# Reshaping a minibinder against pantoate-activating enzyme

The surface covered by this binder runs along an exposed β-strand of pantoate-activating enzyme from Gammaproteobacteria and onto the helices on either side, where hydrophobic patches lie among arginines. The 92-residue minibinder started with its third strand paired to that strand and its third helix resting alongside. All structures here were computed, and every outcome reflects a predicted interface rather than a measured affinity.

Target sequence: MLIIETLLMLRQEVRRWRQQGKRIALVPTMGNLHEGHLTLVDEARARGDIVIVSIFVNPMQFDRADDLARYPRTLQEDCEKLNRHQVDVVFAPLTC

Starting binder: MLDFEFIKLFEKLFSKIDDEYPIDISERDNVIFIDASDSVDDESFVSFIIPIEDLEKIRKKAEELDSDDALEDAEEMLNQKMAVFFELVEDR

Modelled complex:
């Protein structure tokens, strides 16, 4: 599983896969993944040759400072879940 | 399940991509699939997959912002979620 932090790197990998004739399935999330998200990843796996899960954290989704401070741990947990579900790429733009 | 207003919103957003990349929107089991292809008869090269409940949350949040046009606010919020999809479709 690749962790890609910039849009430039993501576009380069996707361009390579498209040139190989691979289909891309993109699942947008805001992190803190639960069973519903993982079921959606399994649907994406059935549709695409490459599954990309984006984790885009909008600072406004954190109403409290302690929620924001926990984000690095939550990201690691999300990545572990996604790896078990055979996700090919996690796109997590730099947030810290 | 997806109401008429959201279908219109999707059609407006995809007018930016327009005739270069046909866009197909479908629903199965409360999940929305947005498929971009090189032509109407081809398999999709990028699919965007989102649950209907996430779209409904976007609409409700736009209405809470007390805007002049709730659809316009929902369009902006949806466009932010789809930014990566648009980048992947436009970048070949």

Each mutant was built on the current lead, initially the starting binder, and compared with it. Substitutions always refer to the binder.

## D35E/P51A

D35, in strand 2, formed a salt bridge with target R47, while P51, in strand 3, rested against target L40. With D35E/P51A, predicted binding held steady. Glutamate kept the bridge and alanine only grazed L40, so the proline contact seemed dispensable. The lead was unchanged.

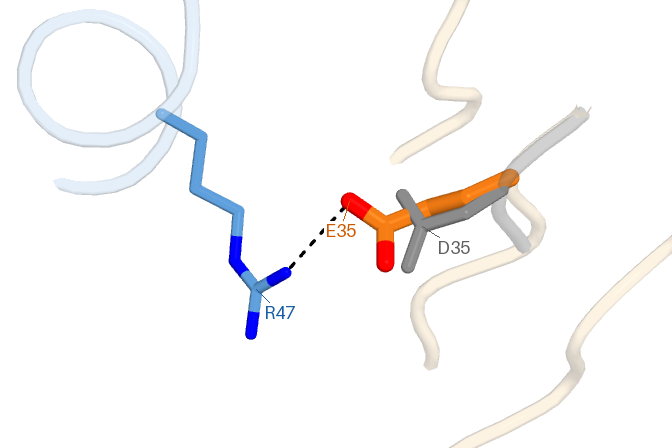
D35E beside target R47, with the old side chain gray, the new one orange and target residues blue. The close-ups each come from a single predicted structure, whose polar contacts are dashed; the text counts only contacts that most of the models share.

## V31A/I49L

V31, in strand 2, touched target L40. I49, in strand 3, lay against target L40 and A44 and made a backbone hydrogen bond with target L26. Modelled binding was unaffected by V31A/I49L, which was not kept. Both positions held their contacts and leucine also reached target E43, but binder D35 lost its salt bridge. Gains and losses may have cancelled.

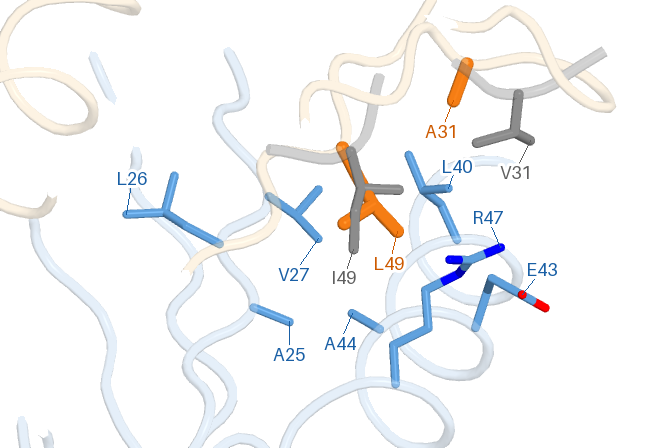
V31A/I49L with target L26, L40, E43 and A44.

## D91A

Near the end of helix 3, D91 formed salt bridges with target R11 and R15. Predicted affinity for D91A was unaltered, and the lead stayed. Alanine lay against target V14 and R15, with a backbone hydrogen bond to R18. The lost bridges may have been worth little, as is common where water competes for charges.

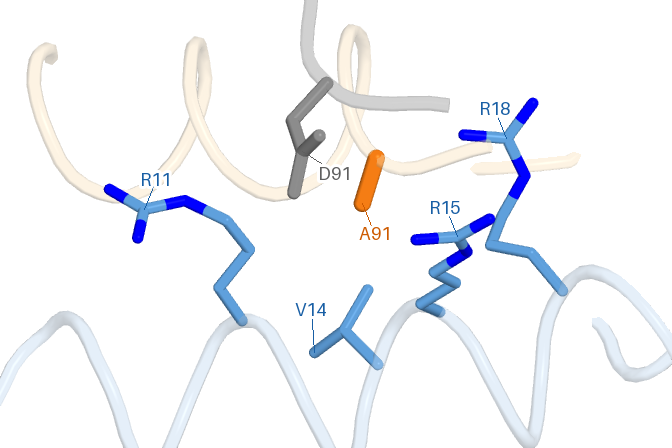
D91A with target R11, V14, R15 and R18.

## E87K

E87, in helix 3, touched target L7 and paired with target R11. Under E87K, the modelled complex stayed about as stable, and the lead stood. Lysine kept the L7 contact but not the bridge, suggesting that negative charge was optional here.

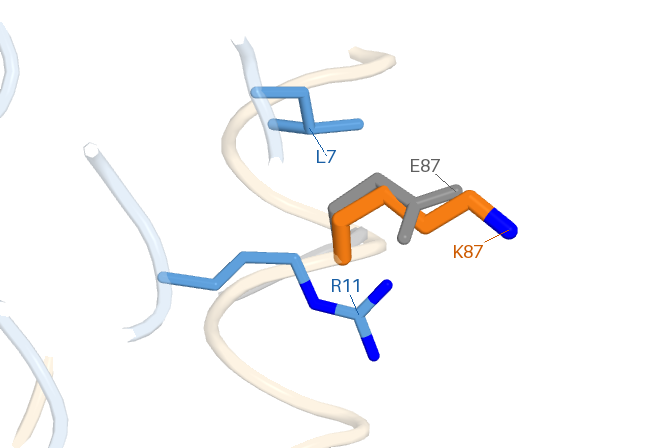
E87K with target L7 and R11.

## S47I

S47 sat in the paired strand, its backbone hydrogen-bonded to target I24 and L26. With S47I, recognition of the target was predicted to deteriorate sharply, and the mutant was discarded. No reliable bound arrangement emerged, so the cause could only be inferred: a bulkier, branched side chain may have kept the strands apart.

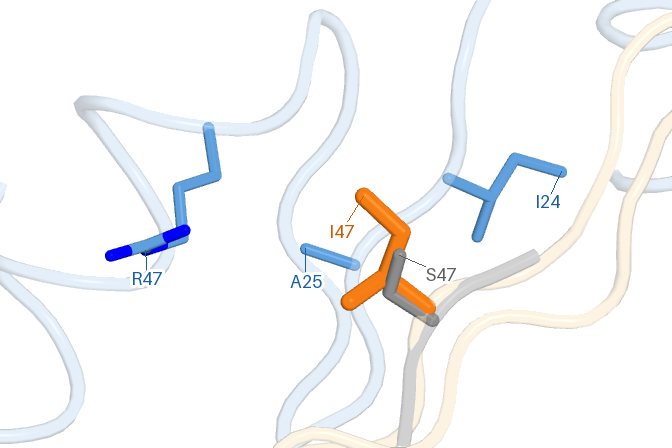
S47I with target I24, A25 and R47.

## F48M/I49L

In strand 3, F48 lay against target L26 and P28, while I49 touched target L40 and A44. With F48M/I49L, predicted binding rose, and this mutant became the current lead. Methionine kept phenylalanine's partners, leucine added target E43, and the backbone of binder L88 hydrogen-bonded to target R18. Flexible methionine may have fitted better than a rigid ring, though this mutant alone could not separate the two substitutions.

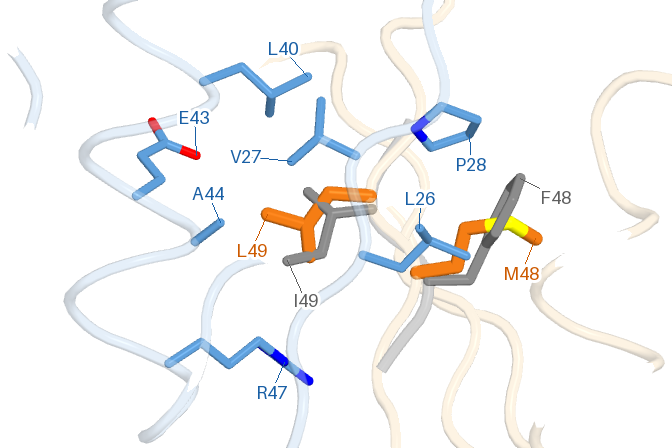
F48M/I49L with target L26, P28, L40, E43 and A44.

## F85Y

F85, in helix 3, only brushed target L26. Modelled binding suffered with F85Y, which was dropped. Tyrosine made fuller contact with L26, while the salt bridge between binder E43 and target R23 disappeared. Placing a hydroxyl in hydrophobic surroundings may have cost more than the closer contact returned.

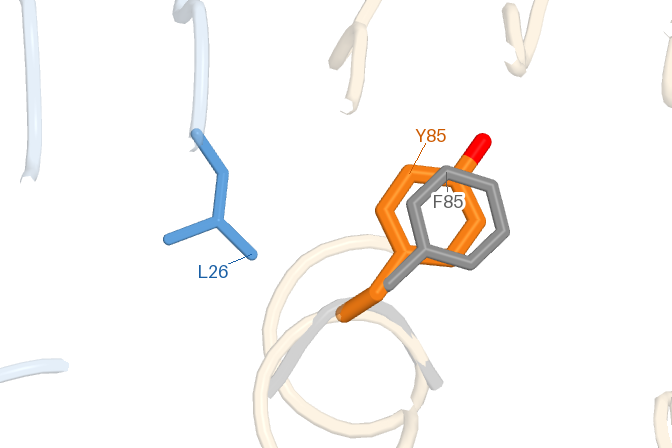
F85Y beside target L26.

## Q80N/E87W

In helix 3, Q80 hydrogen-bonded to target N58, and E87 met target L7 and R11. Predicted affinity for Q80N/E87W was about the same, so the lead remained. The shorter asparagine found no lasting partner, whereas tryptophan spread across target L7, L10 and R11, and binder D91 bridged to R11. The added surface may have offset the lost polar contacts.

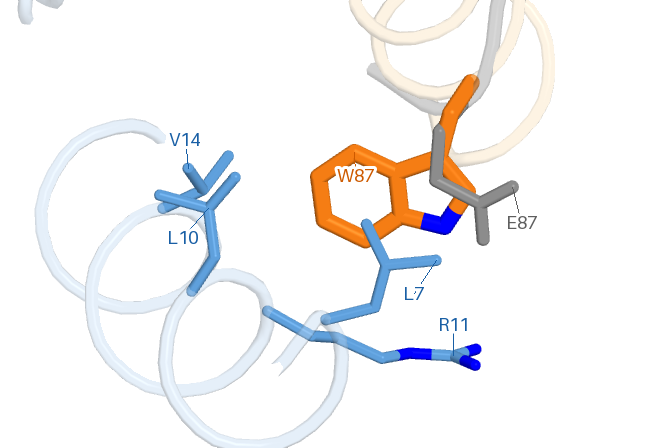
E87W with target L7, L10, R11 and V14.

## L49E

The side chain of L49 nestled among target L40, E43 and A44. Owing to L49E, the modelled complex weakened greatly, and leucine was retained. Glutamate kept the backbone bond and gained a salt bridge with target R47, but sat close to the like charge of target E43. That repulsion, plus the cost of burying a carboxylate, probably outweighed the bridge.

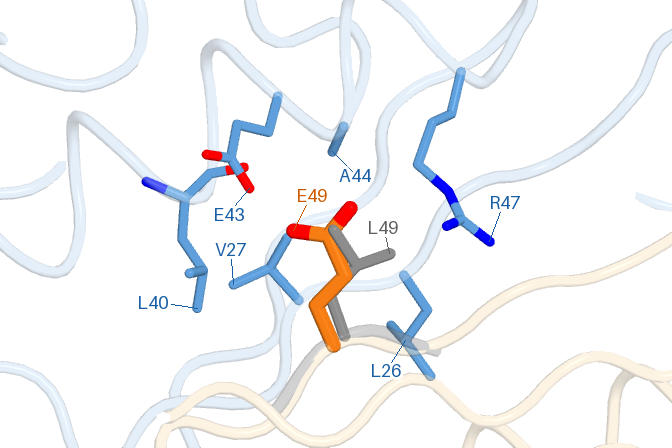
L49E with target L40, E43, A44 and R47.

## L49I

L49I restored the starting residue where leucine touched target L40, E43 and A44. Recognition was predicted to continue essentially unaltered, and the lead kept leucine. Isoleucine contacted target A25, L40 and A44, and apparently served equally well. Because this mutant differed from the start only by F48M, it pointed to methionine as the main source of the earlier gain.

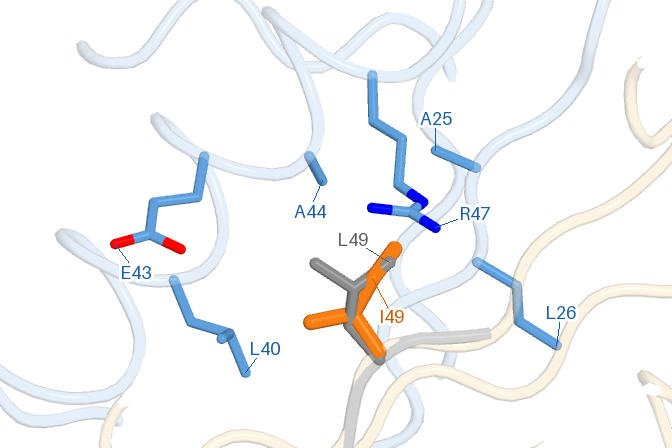
L49I with target A25, L40, E43 and A44.

## F33Y

F33, in strand 2, leaned on target R47. With F33Y, computed binding held level, leaving the lead in place. Tyrosine kept that contact and also touched and hydrogen-bonded to target E43. The new bond may merely have replaced bonds to water.

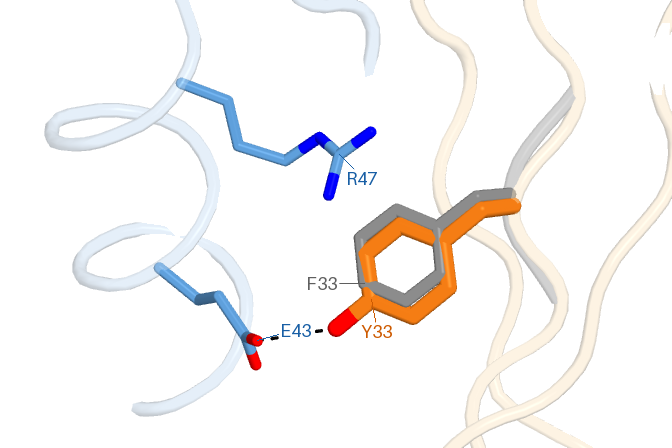
F33Y with target E43 and R47.

## L65M

L65, in helix 2, made only glancing contact with target M60. Predicted binding was unaffected by L65M, which was not adopted. Methionine made no persistent contact, suggesting that this position was too peripheral to matter much.

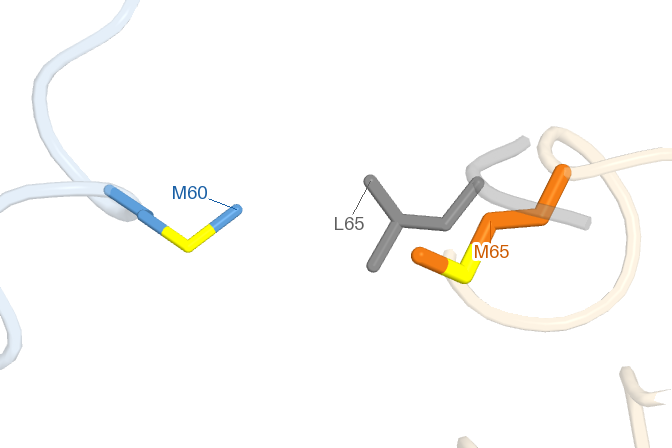
L65M near target M60.

## L49F/P51I

L49 and P51 both touched target L40, with L49 also meeting target E43 and A44. Predicted affinity for L49F/P51I was compromised, and the pair was set aside. Phenylalanine reached target A25, V27, L40, A44 and R47, isoleucine shifted to target G36, and binder E43 lost its bridge to target R23. The extra bulk may have displaced the strand, but neither substitution could be blamed alone.

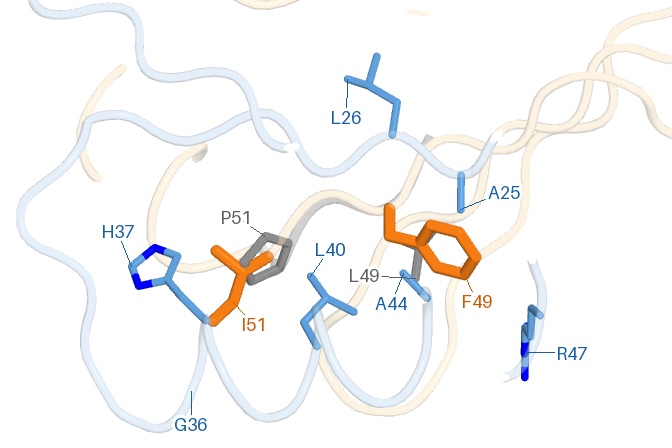
L49F/P51I with target A25, G36, L40, A44 and R47.

## V89A

V89, in helix 3, lay just within reach of target R18. With V89A, the modelled complex weakened, so valine stayed. Alanine's backbone hydrogen-bonded to R18, while binder V46 lost touch with target I24. These contacts did not clearly explain the decline; valine may have supported the binder's own fold.

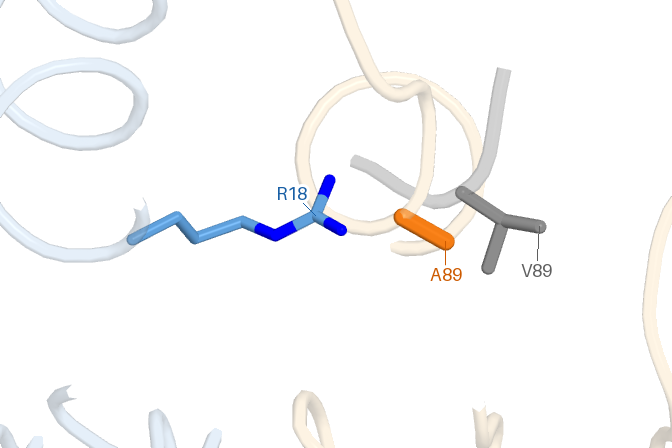
V89A beside target R18.

## L49H

L49H put an imidazole ring where leucine met target L40, E43 and A44. Recognition was predicted to deteriorate, and the lead was retained. Histidine kept the backbone bond and touched target L40, A44 and R47, while binder L88 lost its hydrogen bond to target R18. As with glutamate, a polar group probably suited this largely hydrophobic site poorly.

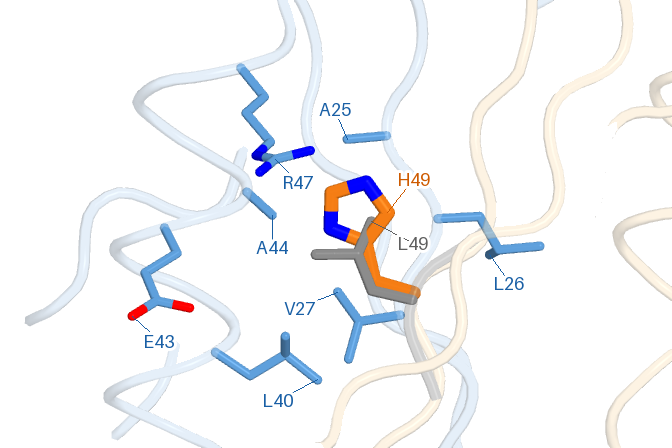
L49H with target L40, E43, A44 and R47.

## D35W/L49V

D35 paired with target R47, and L49 lay among target L40, E43 and A44. With D35W/L49V, predicted binding dropped, and neither was kept. Tryptophan made no stable target contact, and valine reached L40 and A44 but not E43. The lost salt bridge, an underfilled site or both could have been responsible.

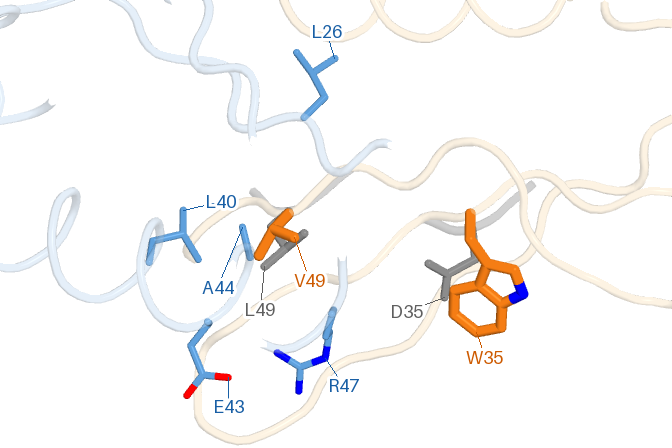
D35W/L49V with target L40, E43, A44 and R47.

## K81Y

K81, in helix 3, rested against target P28 and hydrogen-bonded to its backbone. Modelled binding improved with K81Y, which joined F48M/I49L in the current lead. Tyrosine preserved both interactions and extended over target T29 and M30. Binder E53 also gained a hydrogen bond to target H34, and binder D54 met M30. The ring probably supplied a broader, firmer surface while its hydroxyl took over lysine's polar role.

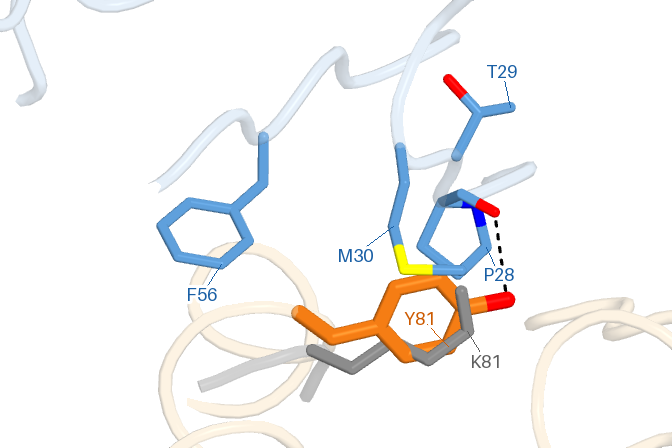
K81Y with target P28, T29, M30 and F56.

## E87L

E87 lay against target L7 and R11, forming a salt bridge with the latter. Predicted affinity for E87L was little changed, and glutamate stayed. Leucine touched both residues, and binder D91 picked up a bridge to R11. As with lysine and tryptophan, keeping contact with L7 seemed sufficient.

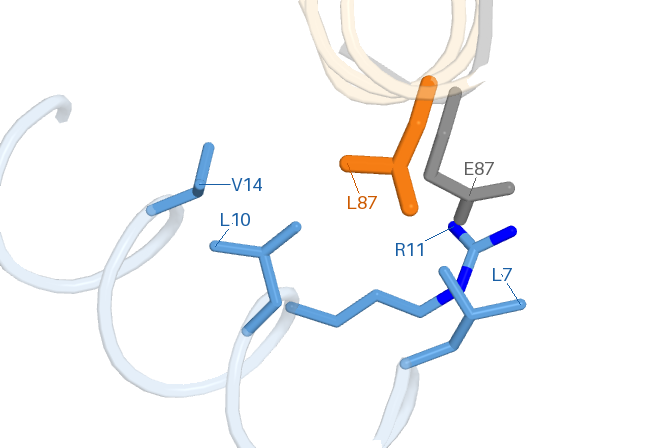
E87L with target L7 and R11.

## The resulting design

The best design carried F48M/I49L/K81Y. It was predicted to bind far better than the starting binder, with a confidently modelled interface.

Final binder: MLDFEFIKLFEKLFSKIDDEYPIDISERDNVIFIDASDSVDDESFVSMLIPIEDLEKIRKKAEELDSDDALEDAEEMLNQYMAVFFELVEDR

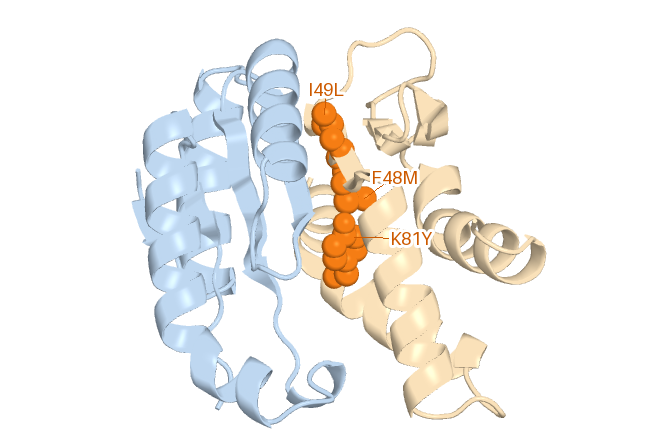
The whole final complex, with the target pale blue, the binder pale orange and the side chains changed by F48M/I49L/K81Y as orange spheres.

## What this target wants from a binder

The predictions favored an intact strand pairing, with binder positions 45, 47 and 49 hydrogen-bonded through the backbone to target I24 and L26. Along that strand they favored small serine at 47, methionine at 48 against target L26 and P28, and leucine or isoleucine at 49 against target L40 and A44.

In helix 3, they favored tyrosine at 81, covering target P28, T29 and M30 while keeping a hydrogen bond. Binder V84 and L88, never varied, supplied hydrophobic contact around target L26 and V14, respectively. The salt bridges from binder positions 87 and 91 appeared individually dispensable, and an added hydrogen bond at 33 brought no clear predicted gain.

The predictions argued most strongly against isoleucine at binder position 47 and negative charge at 49. They also disfavored histidine at 49, tyrosine at 85 and alanine at 89. Phenylalanine and valine at 49 remained suspect, each having fared worse only alongside another substitution.